# Mutating a minibinder against a cupin domain protein

The starting design was a 75-residue minibinder modelled against a cupin domain-containing protein from a Gemmatimonadota bacterium. Its first strand lay alongside a target strand, while its first helix and the following loop made further contacts.

Target: MDHPISTPQHLAKLVDYQDGSVVSRVLFRGPGGTITLFAFAEGQGLSEHTNPNDAVVQILDGEVSIRIAETIHHVEEGGVLHLPPSVPHALLEGAPFKMLLTLLKVPPRED

Starting design: SSLLKNPILVIPGPNKVKLYAEYDSEATEEELRKEAIEYLKQHAKESDIEHLFKPIENVYIEVEGGKLKLDIELR

Structure prediction before any mutation:
Amino acid sequence: MDHPISTPQHLAKLVDYQDGSVVSRVLFRGPGGTITLFAFAEGQGLSEHTNPNDAVVQILDGEVSIRIAETIHHVEEGGVLHLPPSVPHALLEGAPFKMLLTLLKVPPRED
Amino acid sequence: SSLLKNPILVIPGPNKVKLYAEYDSEATEEELRKEAIEYLKQHAKESDIEHLFKPIENVYIEVEGGKLKLDIELR
């Protein structure tokens, strides 16, 4: 299987900021989940929403404030944060940042 | 998608999405358009960004320098 991380990589270098934009690039997709890399330009964020899966956010460049329910978490470069399933979350607008998102899928039930 | 390699998504605004990818040289533009649209729907679900995607209104396709570019307008 040939994907962007089939060989060692410097994660932050795999995407570049685009002015006024959010850039996203899937690095890996499998039955257990996905790994996606994002670059958020200055002033870009992600409006409040939920996801049924566990998500893990790792900040690779810059910093971001992430609201989970009513709590704001400030995540610096190198920081990691878990986004619980079905809890509203948002990435607040601000300075540019790059983020690795790992979504962990719940295995299918057999009943 | 088997037709697209290393797709990169750029979201420059609430009603626009751009997709850049390497492509299978034997695929037709119609096949590439269809595959890119399916990729976007799947990507939105699997990358925690589905809430950003409204129904697709228009799709414009360009092939340049061995790369595919789709410009997508959302309703």
């Amino acid at each position: 299987m040939d994907h962007p991380i089939s060989t060692p990589q410097h994660l932050a270098k795999l995407v570049d900021y685009q002015d006024g934009s959010v850039v996203s690039r899937v690095l890996f997709r499998g039955p257990g989940g996905t790994i996606t890399l994002f670059a958020f330009a200055e002033g870009q964020g992600l409006s409040e929403h939920t996801n049924p899966n566990d998500a893990v956010v790792q900040i690779l460049d810059g910093e971001v404030s992430i609201r989970i329910a009513e709590t704001i978490h400030h995540v610096e470069e190198g920081g990691v944060l878990h986004l619980p399933p079905s809890v509203p979350h948002a990435l607040l607008e601000g300075a540019p940042f790059k983020m690795l998102l790992t979504l962990l899928k719940v295995p299918p039930r057999e009943d | 998608s088997s037709l697209l390699k290393n797709p990169i998504l750029v979201i420059p605004g609430p009603n626009k999405v751009k997709l850049y990818a390497e492509y299978d040289s034997e695929a037709t533009e119609e096949e590439l358009r269809k595959e890119a649209i399916e990729y976007l729907k799947q990507h939105a679900k699997e990358s925690d960004i589905e809430h950003l995607f409204k129904p697709i209104e228009n799709v414009y396709i360009e092939v340049e320098g061995g790369k595919l570019k789709l410009d997508i307008e959302l309703r």

All structures and outcomes here were computed, and none has been confirmed by experiment.

On the binder's strand, Leu9 and Ile11 paired backbones with target Ser24 and Val22, while Ile8 and Val10 added packing. Binder His43, Glu46 and Ser47 made polar contacts from the helix. In the loop, binder Asp48 hydrogen-bonded to the target, and Ile49, His51 and Leu52 gathered around target Leu46.

Mutations always refer to the binder. Each round began from the running best, initially the starting design.

## Round 1: Leu9Phe and Glu46Lys

Leu9 packed on target Ser24, and Glu46 formed salt bridges with target Arg29 and Lys105. Together, the mutations yielded a looser predicted binder. Phe9 kept the backbone pairing but lost the packing, while Lys46 put a positive charge near target Lys105. Repulsion was plausible, though either mutation could have been responsible.

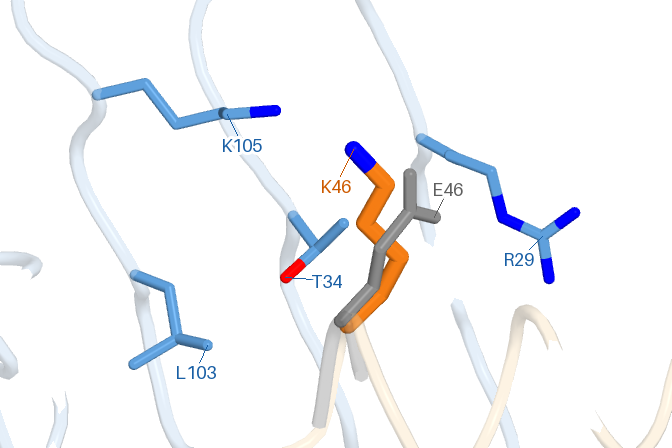
Glu46Lys with target Arg29, Thr34, Leu103 and Lys105; close-ups show the old side chain in gray, the new in orange and target residues in blue. In every panel, a dashed line is a polar contact in that particular model; the text counts only contacts that most of the models share.

## Round 2: Leu9Thr and Glu46Tyr

The same strand contact and salt bridges were involved. This pair was a large loss for predicted binding. The binder could not be placed reliably, so no contacts were available to explain why.

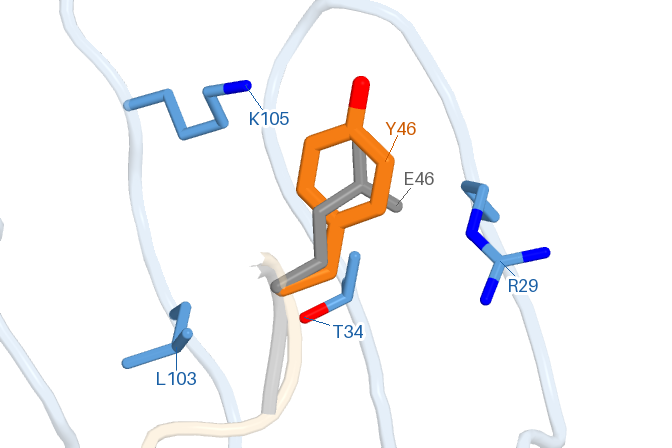
Glu46Tyr with target Arg29, Thr34, Leu103 and Lys105.

## Round 3: Pro7Ile

Pro7, in a loop, only grazed target Arg25. With Pro7Ile in place, the binder matched the running best in prediction. Ile7 merely brushed target Ser24 and Arg25, probably too lightly to matter.

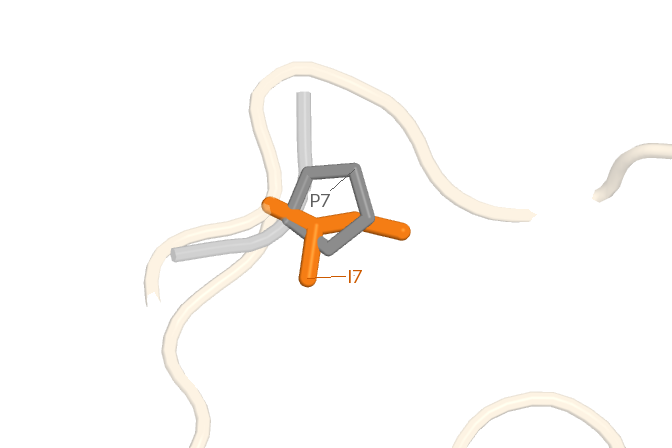
Pro7Ile, with no target residue near enough to draw.

## Round 4: Asn6Thr and Pro55Lys

Both sat in loops: Asn6 brushed target Pro4 and Arg25, and Pro55 had no lasting target contact. The variant's computed binding was judged worse. Thr6 still brushed target Arg25 and Lys55 stayed clear, so the contacts left the decline unexplained.

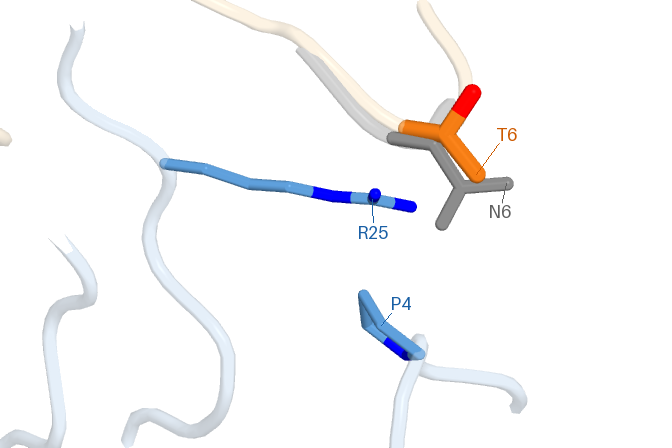
Asn6Thr with target Pro4 and Arg25.

## Round 5: Pro7Met and Ser47Met

Pro7 skimmed target Arg25, while Ser47 hydrogen-bonded to and packed on target Thr36. With both mutations, predicted binding went down. Met7 changed little. Met47 packed on target Val26 and Thr36 without the hydrogen bond, and binder His43, Glu46 and His51 each lost contacts. The longer side chain may have displaced its neighbours.

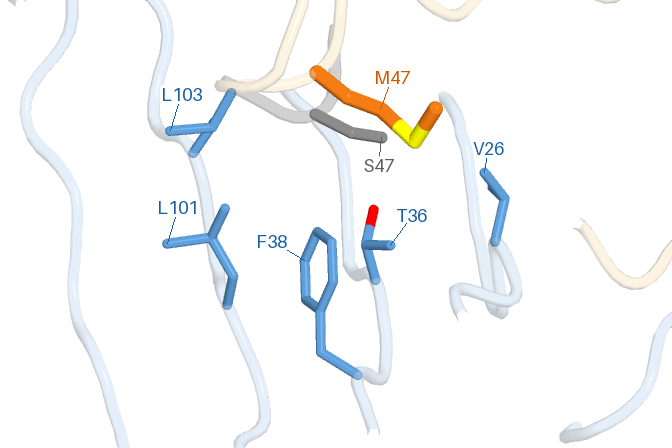
Ser47Met with target Val26, Thr36, Phe38, Leu101 and Leu103.

## Round 6: Ser47Ala

This removed the hydroxyl that bonded to target Thr36. It yielded a predicted binder equivalent to the running best. Ala47 still packed on that threonine, suggesting that small size mattered more than the hydrogen bond.

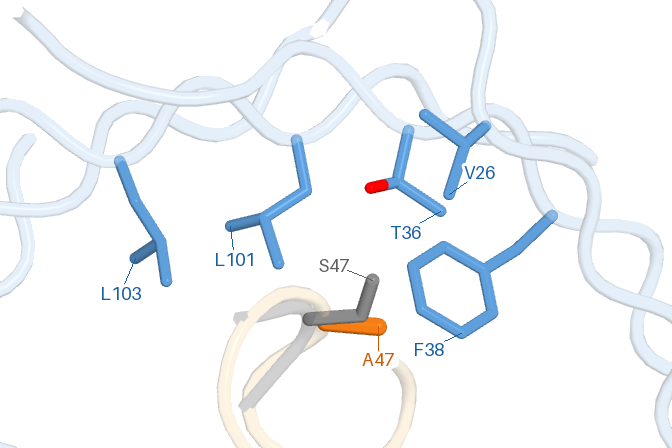
Ser47Ala with target Val26, Thr36, Phe38, Leu101 and Leu103.

## Round 7: Glu46Gln

Besides its salt bridges, Glu46 packed on target Arg29 and Thr34 and made a backbone hydrogen bond to the latter. The mutation was a non-event for predicted binding. Gln46 kept the packing and backbone bond and hydrogen-bonded to target Arg29, so a neutral amide apparently sufficed.

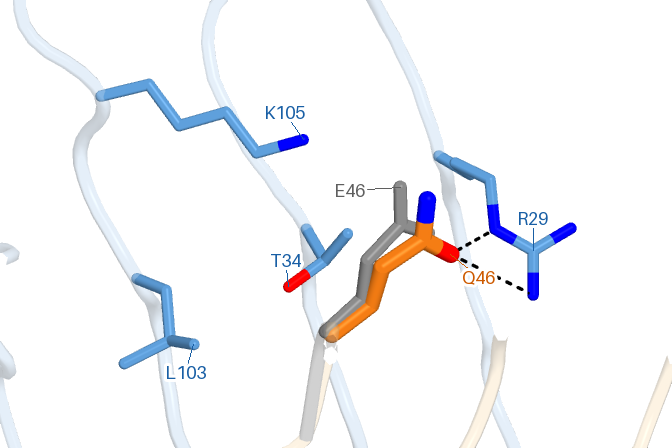
Glu46Gln with target Arg29, Thr34, Leu103 and Lys105.

## Round 8: Asp48Ser and Leu52Gly

Asp48 hydrogen-bonded to target His49, Asn51 and His89, and Leu52 packed on target Leu46. With both replaced, the modelled binder underperformed the running best. Ser48 only packed on target His49, Gly52 lost contact, and binder Glu46 and Ser47 also shed interactions. The smaller residues probably loosened the whole loop.

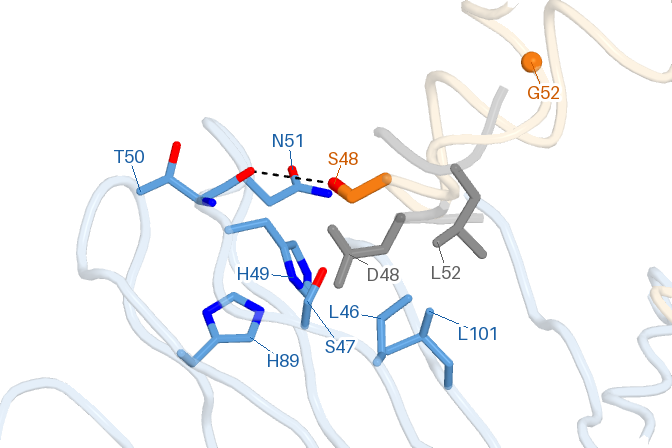
Asp48Ser and Leu52Gly with target Leu46, His49, Asn51, His89 and nearby residues.

## Round 9: Asn6Asp and Glu46Asp

Asn6 lay lightly against target Pro4 and Arg25, and Glu46 bridged to target Arg29 and Lys105. The variant's predicted binding was judged better, and it became the running best, carrying both mutations forward. Asp6 formed a salt bridge with target Arg25. Asp46 retained target Arg29 and Thr34 as partners but lost the bridge to Lys105. The new charge pair was a likely contributor, though neither mutation was tested alone.

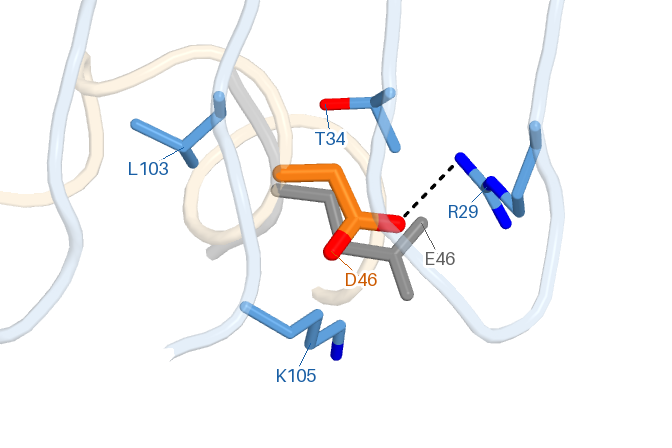
Glu46Asp with target Arg29, Thr34, Leu103 and Lys105.

## Round 10: Pro7Val

Pro7 still had only a glancing contact with target Arg25. With valine there, predicted binding stayed flat. Val7 skimmed target Ser24, Arg25 and Val26, and binder His43 and Asp46 gained packing, to no evident benefit.

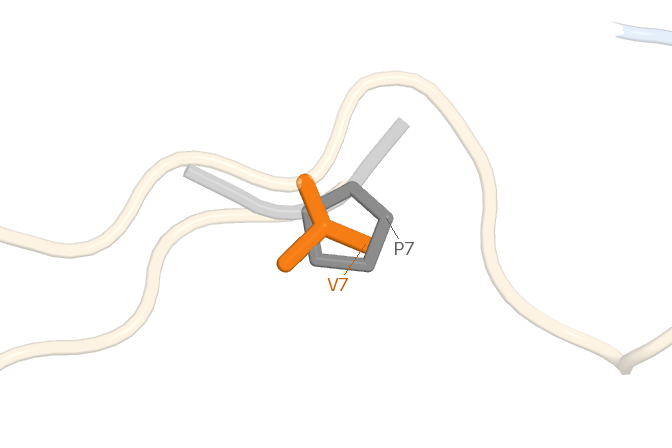
Pro7Val, with no target residue within drawing range.

## Round 11: Lys5Glu and Leu9His

Lys5, in a loop, formed a salt bridge with target Asp2, and Leu9 paired backbones with target Ser24. The mutations yielded a looser binder in prediction. His9 kept the pairing, but Glu5 lost contact and binder His43 came off target Val26. The broken salt bridge, the loss of leucine, or both may have been responsible.

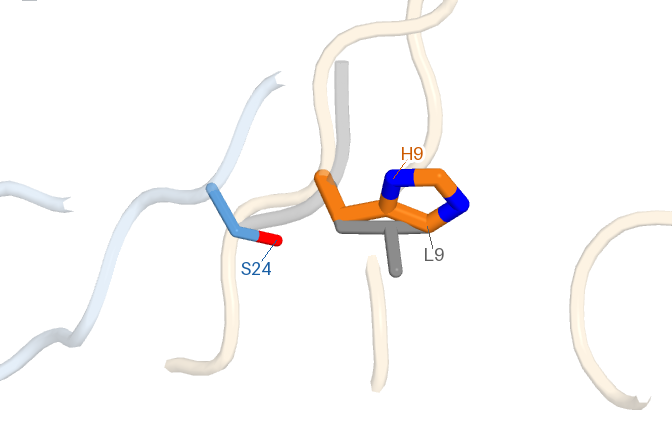
Leu9His with target Ser24.

## Round 12: Tyr39Glu

Tyr39, on the first helix, just reached target Arg29. The mutation was a gain for predicted binding and was carried forward in the running best. Glu39 formed a salt bridge with that arginine, while binder His43 gained a hydrogen bond to the backbone of target Ser24 and packing on Arg25. The added charge pair probably helped seat the helix.

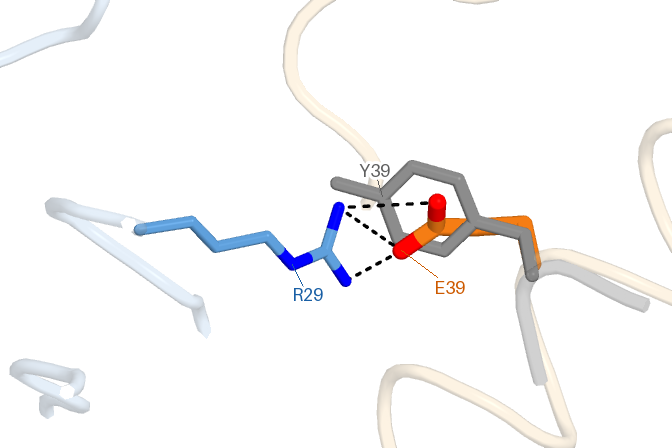
Tyr39Glu with target Arg29.

## Round 13: Val63Leu

Val63, on the third strand, made no lasting target contact. With Val63Leu in place, the modelled binder matched the running best. Leu63 also stayed off the interface, which likely explained the tie.

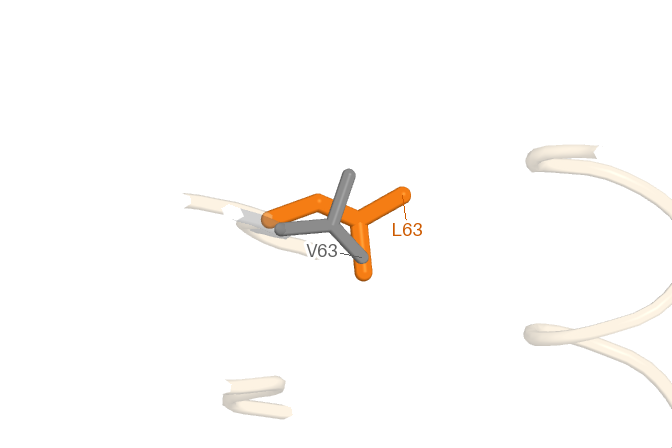
Val63Leu, with no target residue close enough to show.

## Round 14: Ser2Asn and Gln42Lys

Ser2 had no steady target partner, and Gln42, on the helix, grazed target Arg29. The variant's computed binding was judged equivalent. Asn2 stayed clear, while Lys42 packed on target Arg29 despite their like charges. Packing may have offset repulsion.

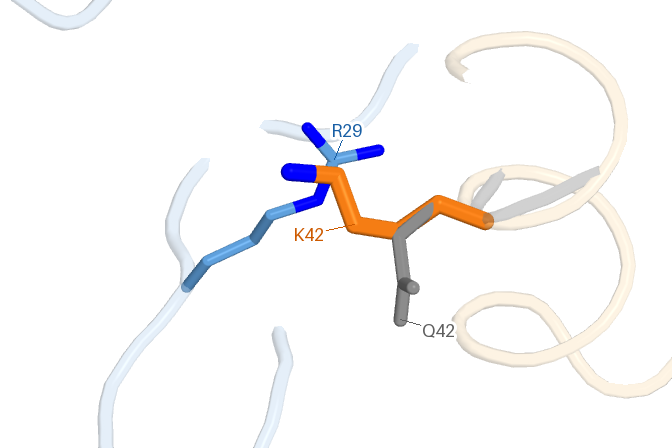
Gln42Lys with target Arg29.

## Round 15: Leu40Met

Leu40 sat on the first helix without steadily touching the target. With methionine there, predicted binding held level. Met40 made no lasting contact either, and the swap presumably preserved the position's hydrophobic character.

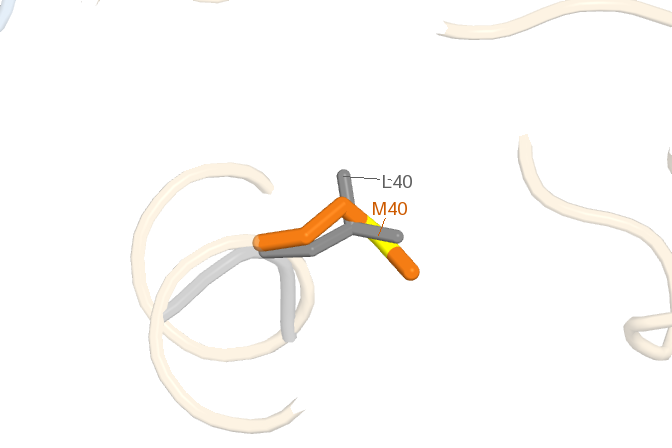
Leu40Met, with no target residue near enough to draw.

## Round 16: Gln42Lys and Ile61Gln

Gln42 brushed target Arg29, and Ile61, on the third strand, lay off the interface. The pair yielded a predicted binder on a par with the running best. Lys42 again packed on target Arg29, and Gln61 found no partner. Binder His43 lost its bond to the backbone of target Ser24, apparently at little cost.

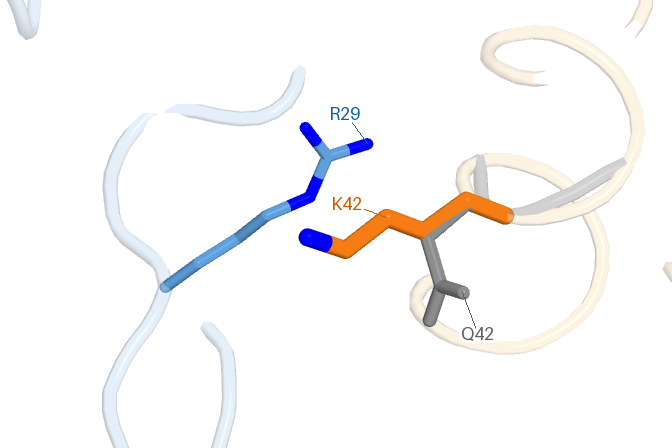
Gln42Lys with target Arg29.

## Round 17: Lys45His and Asp48Glu

Lys45 skimmed target Leu103, and Asp48 bonded to target His49, Asn51 and His89. The pair was a loss for predicted binding. His45 lost contact. Glu48 kept side-chain bonds to both target histidines but lost the backbone bond and the bond to target Asn51, and binder His51 stopped hydrogen-bonding to target His49. Glutamate may have been too long, although its effect was not isolated.

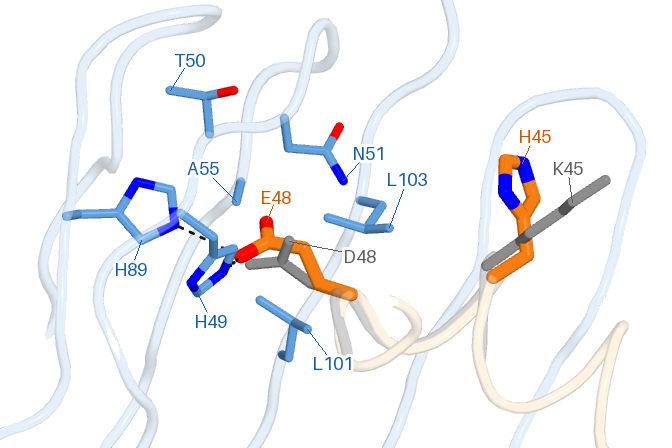
Asp48Glu and Lys45His with target His49, Asn51, His89, Leu103 and nearby residues.

## Round 18: Leu9Asn

Leu9 paired backbones with target Ser24. With asparagine in its place, the modelled binder underperformed the running best. The pairing survived, but binder His43 lost its bond to that serine's backbone. Since round 16 tolerated the same loss, the contacts did not fully explain this result. Leucine may have helped support the binder's own strand.

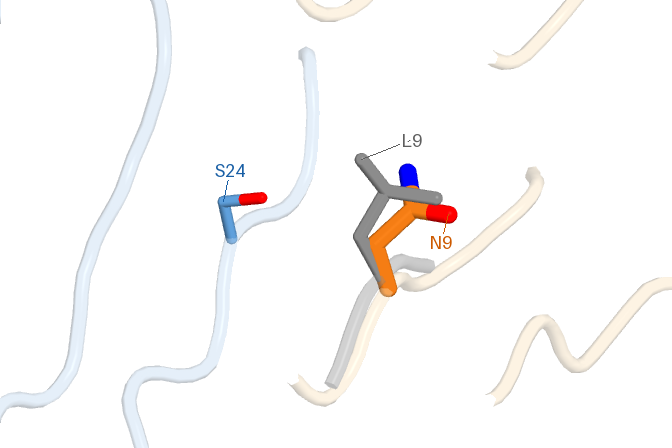
Leu9Asn with target Ser24.

## Round 19: Lys5Ile and Ser47Arg

Lys5 now only brushed target Asp2, while Ser47 rested on and bonded to target Thr36. The variant's predicted binding was judged worse. Ile5 lost contact, and Arg47 reached target Ser24 and Val26. Binder His51 gained packing on target Ser47, but binder Glu39 lost its salt bridge and His43 its hydrogen bonds to target Ser24. As with methionine, a long residue at position 47 may have crowded the helix.

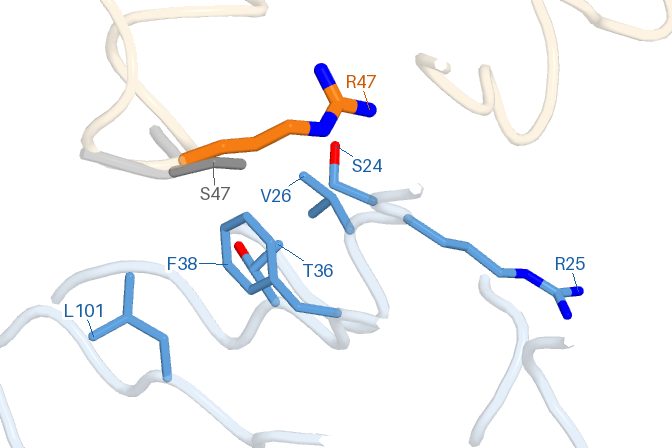
Ser47Arg with target Ser24, Arg25, Val26, Thr36, Phe38 and Leu101.

## The final design

The best design overall came from round 12 and carried Asn6Asp, Tyr39Glu and Glu46Asp. Its predicted binding was far better than the start's, and its interface was modelled with confidence.

Final design: SSLLKDPILVIPGPNKVKLYAEYDSEATEEELRKEAIEELKQHAKDSDIEHLFKPIENVYIEVEGGKLKLDIELR

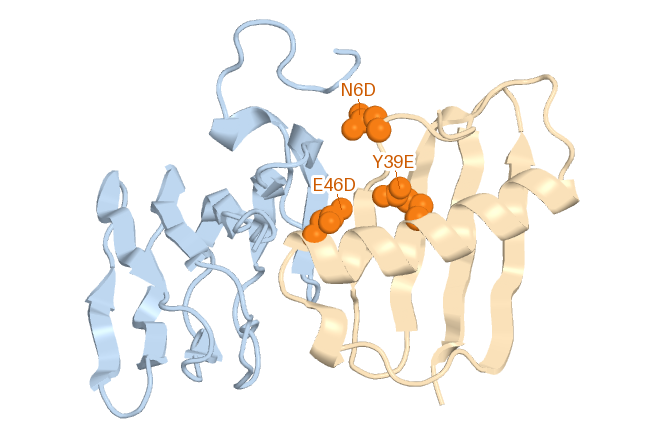
The final complex, with the target in pale blue, the binder in pale orange and side chains that differ from the start as orange spheres.

## What this target wants

The predictions favored acidic side chains facing the target's arginines: binder Asp6 at Arg25, and binder Glu39 and Asp46 at Arg29. Of these, only Glu39 was tested alone. Binder position 46 also tolerated glutamine, whereas lysine and tyrosine appeared only in poorer double mutants.

The modelled interface also rested on strand pairing through binder Leu9 and Ile11, on His43 against target Ser24, and on the loop's packing around target Leu46. Every variant replacing Leu9 fared worse. Binder position 47 seemed to need a small residue, serine or alanine, and position 48 appeared best served by aspartate among target His49, Asn51 and His89.

The predictions thus argued against replacing Leu9 and, less firmly, against enlarging position 47, resizing Asp48 or stripping Leu52 of its side chain. The mutations tried at binder positions 2, 7, 40, 42, 61 and 63 offered no predicted gain.